Side-chain swaps in a nanobody against a TetR/AcrR regulator

The target is a TetR/AcrR family transcriptional regulator from Bacillaceae.

Target sequence: MEVQTSQNTADKIKAVSLSLFARKGFEGTSLAEIASRVGIKKPSLYAHFKNKEDIFLAVIDKVMADYIAYFETVANKLVNRQAEEKLFILLKENTDYLRDEELGLIWKRMMLFPHETLKEKLKEKFLASEEKMTGTILAILKELKEDGIIQENTEEVLDAYYCLMDGTFEQVFYYPEIEHKRRLQHSWQVFWKGIKR

Starting nanobody, numbered sequentially along the chain: QVQLQESGGGLVQAGGSLRLSCAASGSITRGSIMGWYRQAPGKEREFVATITRSGLTDYADSVKGRFTISRDNAKNTVYLQMNSLKPEDTAVYYCAVRLFNLFSYEGPDKYWGQGTQVTVSS

Predicted starting complex, target first:
Amino acid sequence: MEVQTSQNTADKIKAVSLSLFARKGFEGTSLAEIASRVGIKKPSLYAHFKNKEDIFLAVIDKVMADYIAYFETVANKLVNRQAEEKLFILLKENTDYLRDEELGLIWKRMMLFPHETLKEKLKEKFLASEEKMTGTILAILKELKEDGIIQENTEEVLDAYYCLMDGTFEQVFYYPEIEHKRRLQHSWQVFWKGIKR
Amino acid sequence: QVQLQESGGGLVQAGGSLRLSCAASGSITRGSIMGWYRQAPGKEREFVATITRSGLTDYADSVKGRFTISRDNAKNTVYLQMNSLKPEDTAVYYCAVRLFNLFSYEGPDKYWGQGTQVTVSS
């Protein structure tokens, strides 16, 4: 289907805006630049979005929805795997997913350098996304504890696991893929040794 | 936009082996999941196997232990090694890819190849 609908134009605006926001940031991106890159006139943006903030938040919504859909798809493929294997696989898959240059940059900007006027709205979106991931991770940790594989408090392990996920994501920007894989493996080995019985 | 080209199908006797290939042209982003499906005459298309970019595999119960999916990310190519083939494996085999990103705004989030015929004789 090649019909240019209102929804297709809105999706084009979001895709172009993702690239611009990732590379130039929220402040560094103008509505005129977005319209030019999409191939429409600036007033046509207002048929779809209220302002630049509206576009940015819509981009973040799509980025987060796609990420959670991928995470859940991977988790569903793990249902019959050993619980300790699941945590490692989720860590690897998460890191690989976020190595995309523009996705990685937008995540980095959102997490580390949120624009002041957007900070609370971004926090709200992040917490909603985290809730879904937390449910899946806690279910795995509960299984490990019930099987006697770990003794640690699952809330404490969860906190440490998120820290590990965040740290391995940040290393994507600093290390070649070969070195990053080595660092991820070593970090997992130490983490696992620290929580298993 | 993604285009998929399958190869490697053919006629083989029961107990034999075949290796299918599917090369993707166009932009394949991280988070893509590549796989194989099949459709026998008079039946619905069914799942065979998938693989993520990082190597996580998933198989239908009917093929576990006999089929192996693999992926070459540098070539954007997915393979299906089919061993111990049975007449029940006779079908058209389709390559597929599912994308998870804003790239899909200009098309569907799932793409299919044209299919390649596999026929297993007794």

All structures and binding effects described here are computed, not measured.

Step 1. With the starting nanobody as the baseline, what does F100V in CDR3 do?

Result: The swap is predicted to be severely damaging. The binder's Phe100 lies against Ala69, Tyr70 and Thr73 on a target helix, and with valine there the model cannot place the nanobody reliably. A short, branched side chain probably cannot cover the surface that the flat ring does. Phe100 stays.

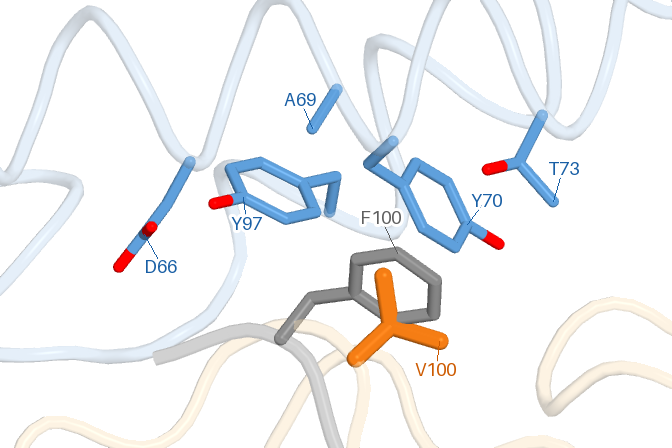
F100V near target Ala69, Tyr70 and Thr73, with the old side chain in gray, the new one in orange and target residues in blue. Each close-up shows one of several predicted models, with close polar atoms joined by dashes; some don't hold up in repeat predictions, and the text doesn't count them.

Step 2. How does F100Y fare at the same position?

Result: This variant ranks far worse and has no dependable binding pose. Tyrosine retains the ring that meets target Ala69, Tyr70 and Thr73 but adds a hydroxyl, which needs room and a polar partner. With valine also disfavored, the site seems to want a nonpolar ring of just phenylalanine's size. The baseline is unchanged.

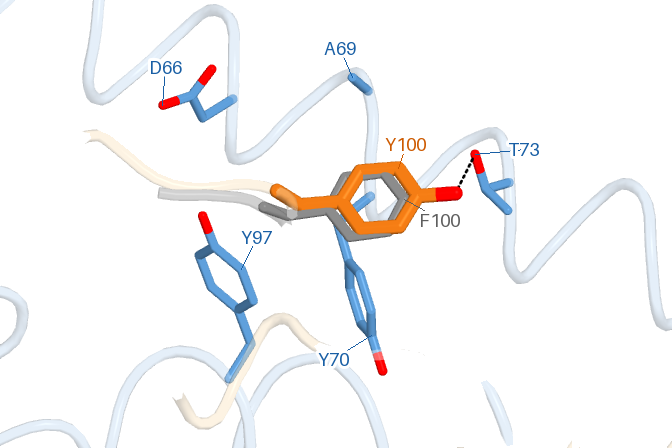
F100Y with target Ala69, Tyr70 and Thr73.

Step 3. What happens when N101S and Y105G are made together in CDR3?

Result: The pair is predicted to be tolerated, with no real change in rank. The binder's Asn101 only grazes target Lys62 and Asp66, as does serine. Its Tyr105 rests on target Asp11, Lys12 and Ala15, whereas glycine merely brushes Asp11. That lost packing may matter little in this design, or the serine may offset it. Neither swap is kept.

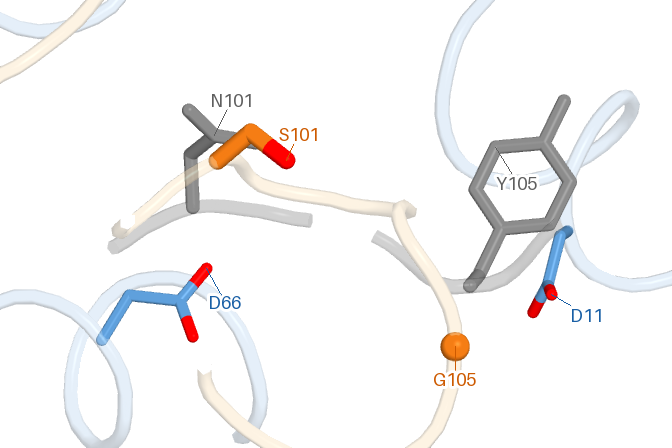
N101S and Y105G near target Asp11 and Asp66, with the old binder laid onto the new pose.

Step 4. Does shortening an acidic CDR3 side chain, E106D, matter?

Result: The variant ranks about level with the baseline. The binder's Glu106 has no lasting contact with the target, and aspartate comes only into light contact with target Asn8. Keeping the same charge at the fringe of the interface plausibly changes little. Glu106 remains.

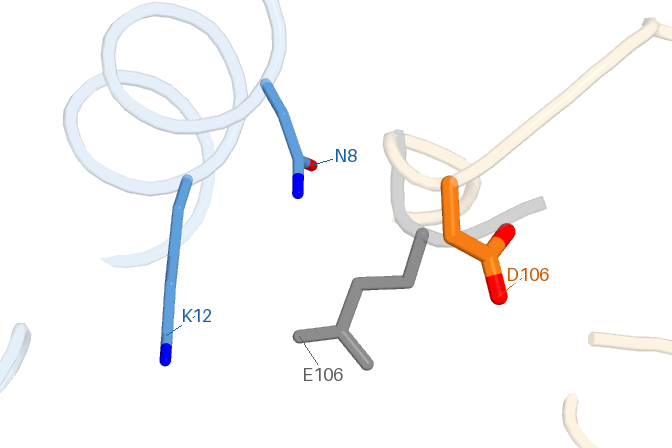
E106D with target Asn8 and Lys12.

Step 5. What is the effect of T57E in CDR2?

Result: The variant is a better predicted binder. Both threonine and glutamate hydrogen bond through their backbone to Arg81, in a target loop, so the contacts do not explain the gain. A negative charge near that arginine may be favorable, although no salt bridge appears. T57E joins the baseline.

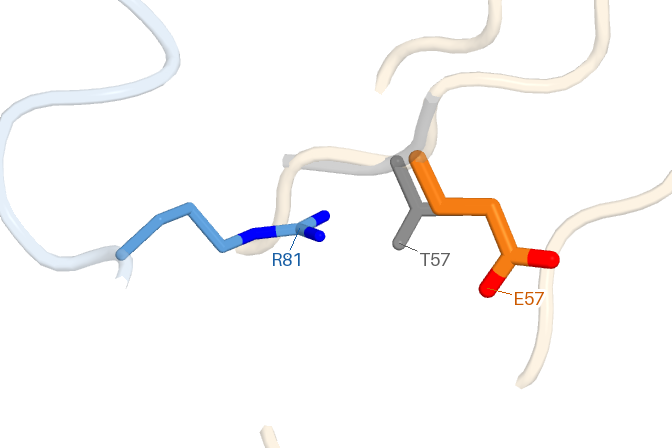
T57E beside target Arg81.

Step 6. How does L102T, a smaller and more polar residue in CDR3, compare?

Result: It is predicted to be advantageous. The binder's Leu102 leans on target Lys14, Ala15, Leu18 and Lys62 and makes a backbone hydrogen bond to Asp66. Threonine gives up the packing, keeps that bond and adds a backbone bond to Lys62. The neighboring Asn101 also settles against target Leu103. The smaller residue may let the loop seat itself better. L102T is carried forward.

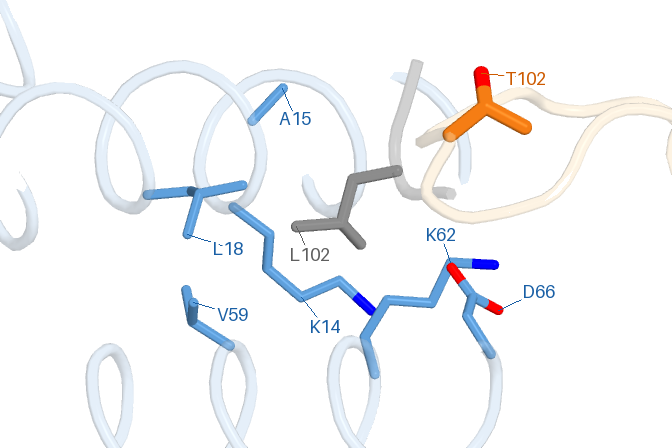
L102T among target Lys14, Ala15, Leu18, Lys62 and Asp66.

Step 7. What follows from combining T102N and F103W in CDR3?

Result: This design is predicted to bind much more tightly. The binder's Phe103 sits against target Lys14, Ala15, Leu18 and Lys62, and tryptophan keeps those partners while reaching Val59 and Val63. Asn102 retains the backbone hydrogen bond to target Lys62, but binder positions 101 and 102 both lose their backbone bonds to Asp66. The larger ring plausibly fills this greasy patch between helices more completely, though this step cannot divide the credit between the swaps. Both enter the baseline.

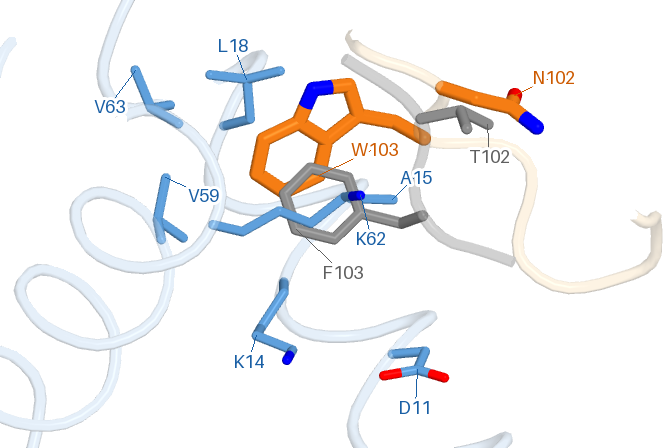
T102N and F103W with target Lys14, Ala15, Leu18, Val59, Lys62 and Val63.

Step 8. Back in CDR2, what does L56K do?

Result: The variant is a far poorer predicted binder. The binder's Leu56 nestles against target Leu78 and Ile89, and with lysine no trustworthy pose emerges. The likely cause is a charge placed on a hydrophobic patch, with the target's positive Lys77 and Arg81 close by. Leu56 is retained.

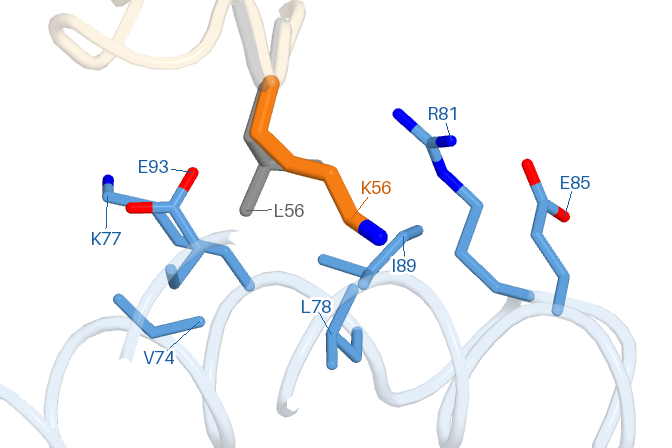
L56K near target Lys77, Leu78, Arg81 and Ile89, with the variant laid onto the earlier design's pose.

Step 9. How does Y105L in CDR3 rank?

Result: It ranks worse. In this baseline the binder's Tyr105 lies on target Asp11 and Lys12, and leucine touches the same residues, so the contacts alone give no reason for the drop. Tyrosine may suit that charged surface better than a purely greasy side chain does. It cannot be called essential, since glycine was tolerated in step 3, albeit alongside N101S and in an earlier version of the loop. Tyr105 stays.

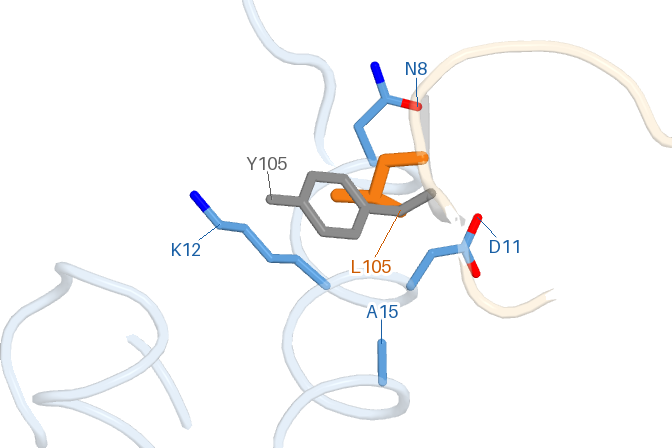
Y105L with target Asp11, Lys12 and Ala15.

Step 10. What comes of trading a hydroxyl for a methyl group with T50V in CDR2?

Result: The variant is predicted to bind more weakly. The binder's Thr50 hydrogen bonds to target Lys77, while valine, almost the same shape, can only rest against it. The binder's Ile33 also loses its contact with that lysine. The hydroxyl probably helps hold Lys77 in position, so the polar group seems to count for more than shape. The swap is dropped.

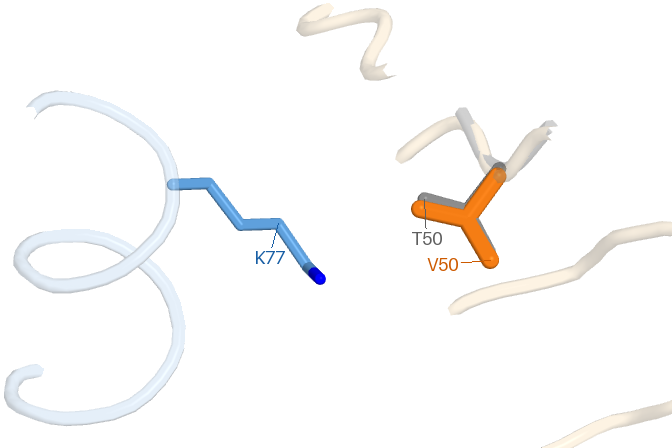
T50V beside target Lys77.

Step 11. What does S54K in CDR2 do near the target's acidic residues?

Result: The swap is predicted to be highly damaging. The binder's Ser54 hydrogen bonds to target Glu93 and sits close against Asp96, and the lysine variant cannot be docked with any certainty. A positive charge might seem a natural match, but the site probably has room only for a small side chain. The baseline keeps Ser54.

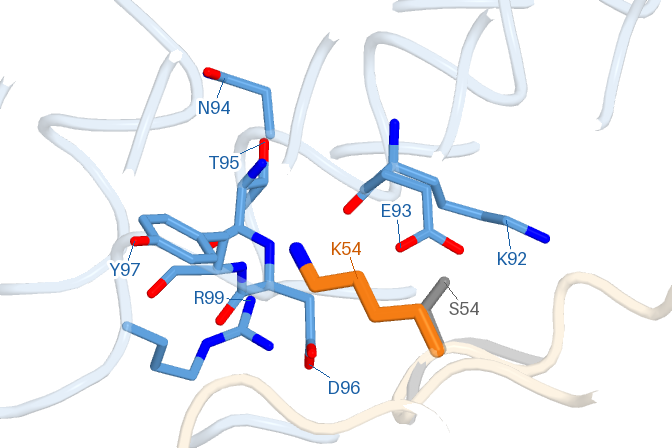
S54K near target Glu93 and Asp96, with the variant laid onto the earlier design's pose.

Step 12. Does lengthening an acidic CDR2 side chain, D58E, make a difference?

Result: The swap is predicted to be neutral. Aspartate and glutamate both lie against target Lys77 and form a salt bridge with it, and in the variant the binder's Leu56 touches that lysine too. The flexible lysine can presumably meet a carboxylate at either length. Asp58 is left in place.

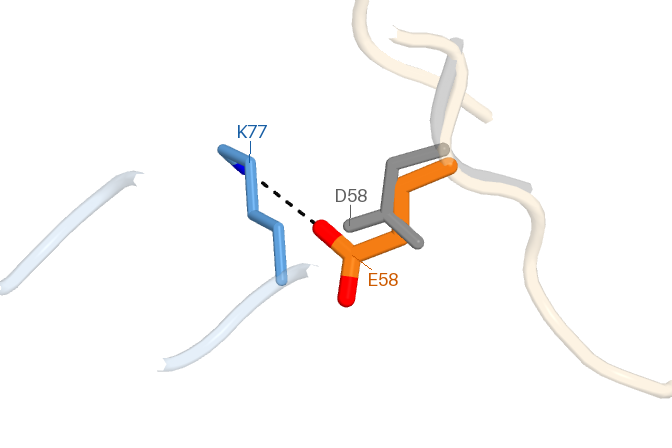
D58E with target Lys77.

Step 13. How does a large ring fare at CDR3 position 101, with N101Y?

Result: The variant ranks far worse. The binder's Asn101 lies against target Tyr97 and Leu103. Tyrosine extends this to target Asp66 and Asp100, and the binder's Arg53 gains a salt bridge with target Asp96. However, the rest of CDR3 slips: Asn102 loses its backbone bond to target Lys62, Trp103 leaves Val59, and Tyr105 leaves Asp11. The bulky ring seems to win local contacts by displacing its neighbors, which fits the earlier tolerance of small serine. Asn101 is kept.

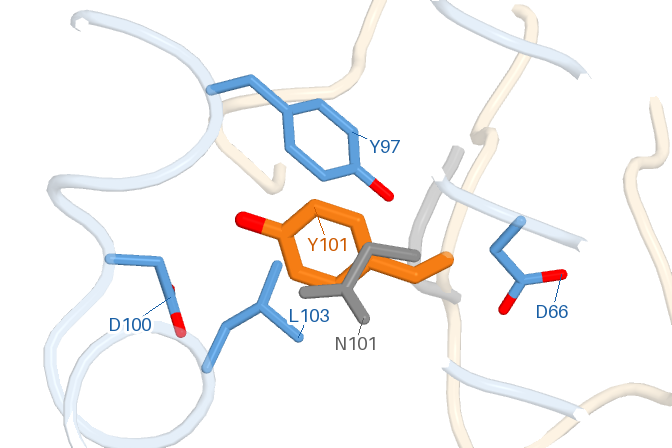
N101Y among target Asp66, Tyr97, Asp100 and Leu103.

Step 14. What happens if N102T restores threonine while Trp103 remains?

Result: The variant is predicted to bind much more weakly. Either residue makes the backbone hydrogen bond to target Lys62, so the contacts leave the loss unexplained. The comparison does show that asparagine matters alongside the binder's Trp103, and the gain in step 7 cannot be assigned to tryptophan alone. Threonine outranked leucine earlier, but asparagine may better support the loop shape that the larger ring needs. Asn102 stays.

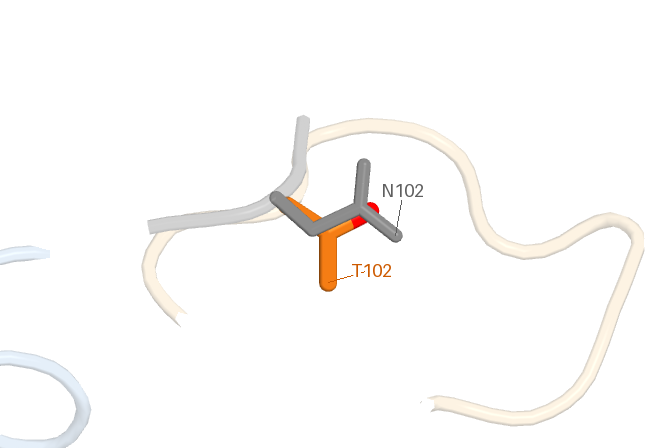
N102T, with no target residue close enough to be drawn.

Step 15. How does L56M in CDR2 compare with the baseline?

Result: Methionine is predicted to be tolerated, ranking about the same. It keeps leucine's contacts with target Leu78 and Ile89 and also reaches Val74 and Lys77, without evident benefit. Set beside the lysine of step 8, this suggests that the patch needs hydrophobic character more than an exact shape. The swap is not adopted.

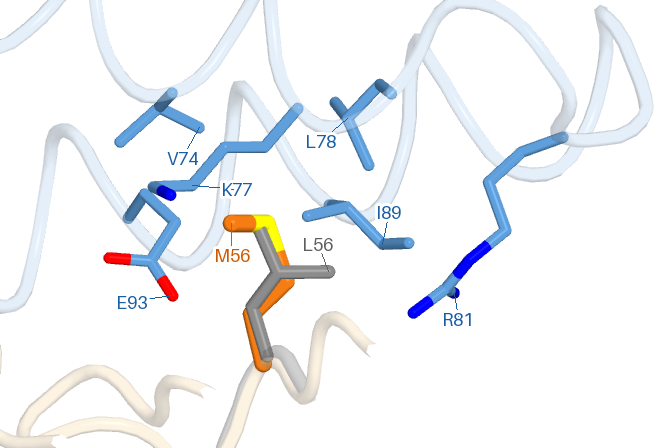
L56M with target Val74, Lys77, Leu78 and Ile89.

Step 16. What do S54H in CDR2 and Y105K in CDR3 do together?

Result: The pair makes a far poorer predicted binder, and the nanobody adopts a different pose. The binder's Ser54 engages target Glu93 and Asp96, but histidine ends up against Gly135, away from that site. Lysine at binder position 105 makes no persistent contact, where tyrosine met target Asp11 and Lys12. Crowding at position 54 would agree with step 11, but either swap could be responsible. Neither is carried forward.

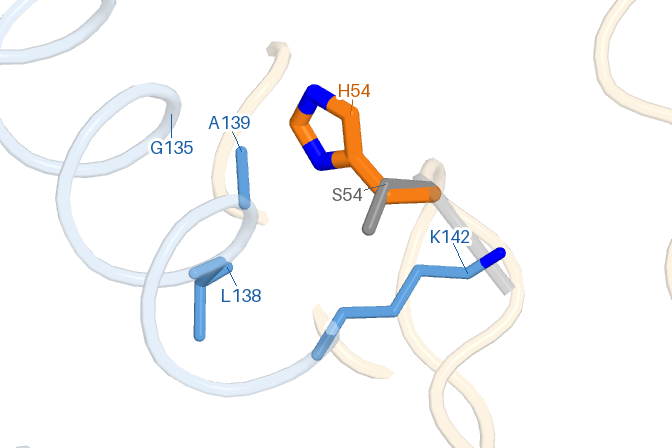
S54H near target Gly135, Leu138, Ala139 and Lys142, with the old binder laid onto the new pose.

The best design overall is the one from step 7. It differs from the start by T57E, L102N and F103W, ranks far better, and has a confidently predicted interface.

Final sequence: QVQLQESGGGLVQAGGSLRLSCAASGSITRGSIMGWYRQAPGKEREFVATITRSGLEDYADSVKGRFTISRDNAKNTVYLQMNSLKPEDTAVYYCAVRLFNNWSYEGPDKYWGQGTQVTVSS

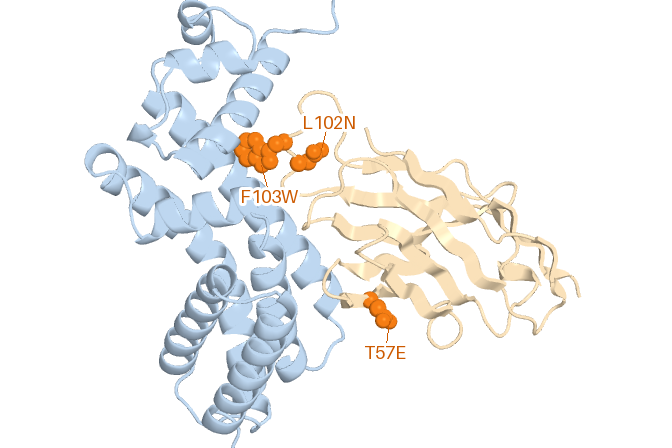
The whole final complex, with the target in pale blue, the binder in pale orange and the side chains that differ from the start as orange spheres.

For CDR3, the predictions favor phenylalanine at 100 against target Ala69, Tyr70 and Thr73, a compact residue at 101, and Asn102 paired with Trp103, whose ring covers the target patch around Leu18, Val59 and Val63. Tyrosine is preferred to leucine at 105, while 106 accepts either acid.

For CDR2, they favor a hydroxyl at 50 and a carboxylate at 58 to hold target Lys77, small serine at 54 for target Glu93, leucine or methionine at 56 for target Leu78 and Ile89, and glutamate at 57 near target Arg81. The binder's Arg30, Ile33 and Thr52 also contribute contacts, to target Asp96, Tyr70 and Glu93 respectively, but are never varied.

The predictions argue against valine or tyrosine at binder position 100, bulk at 54 or 101, lysine at 56, loss of the hydroxyl at 50, and threonine at 102 next to Trp103.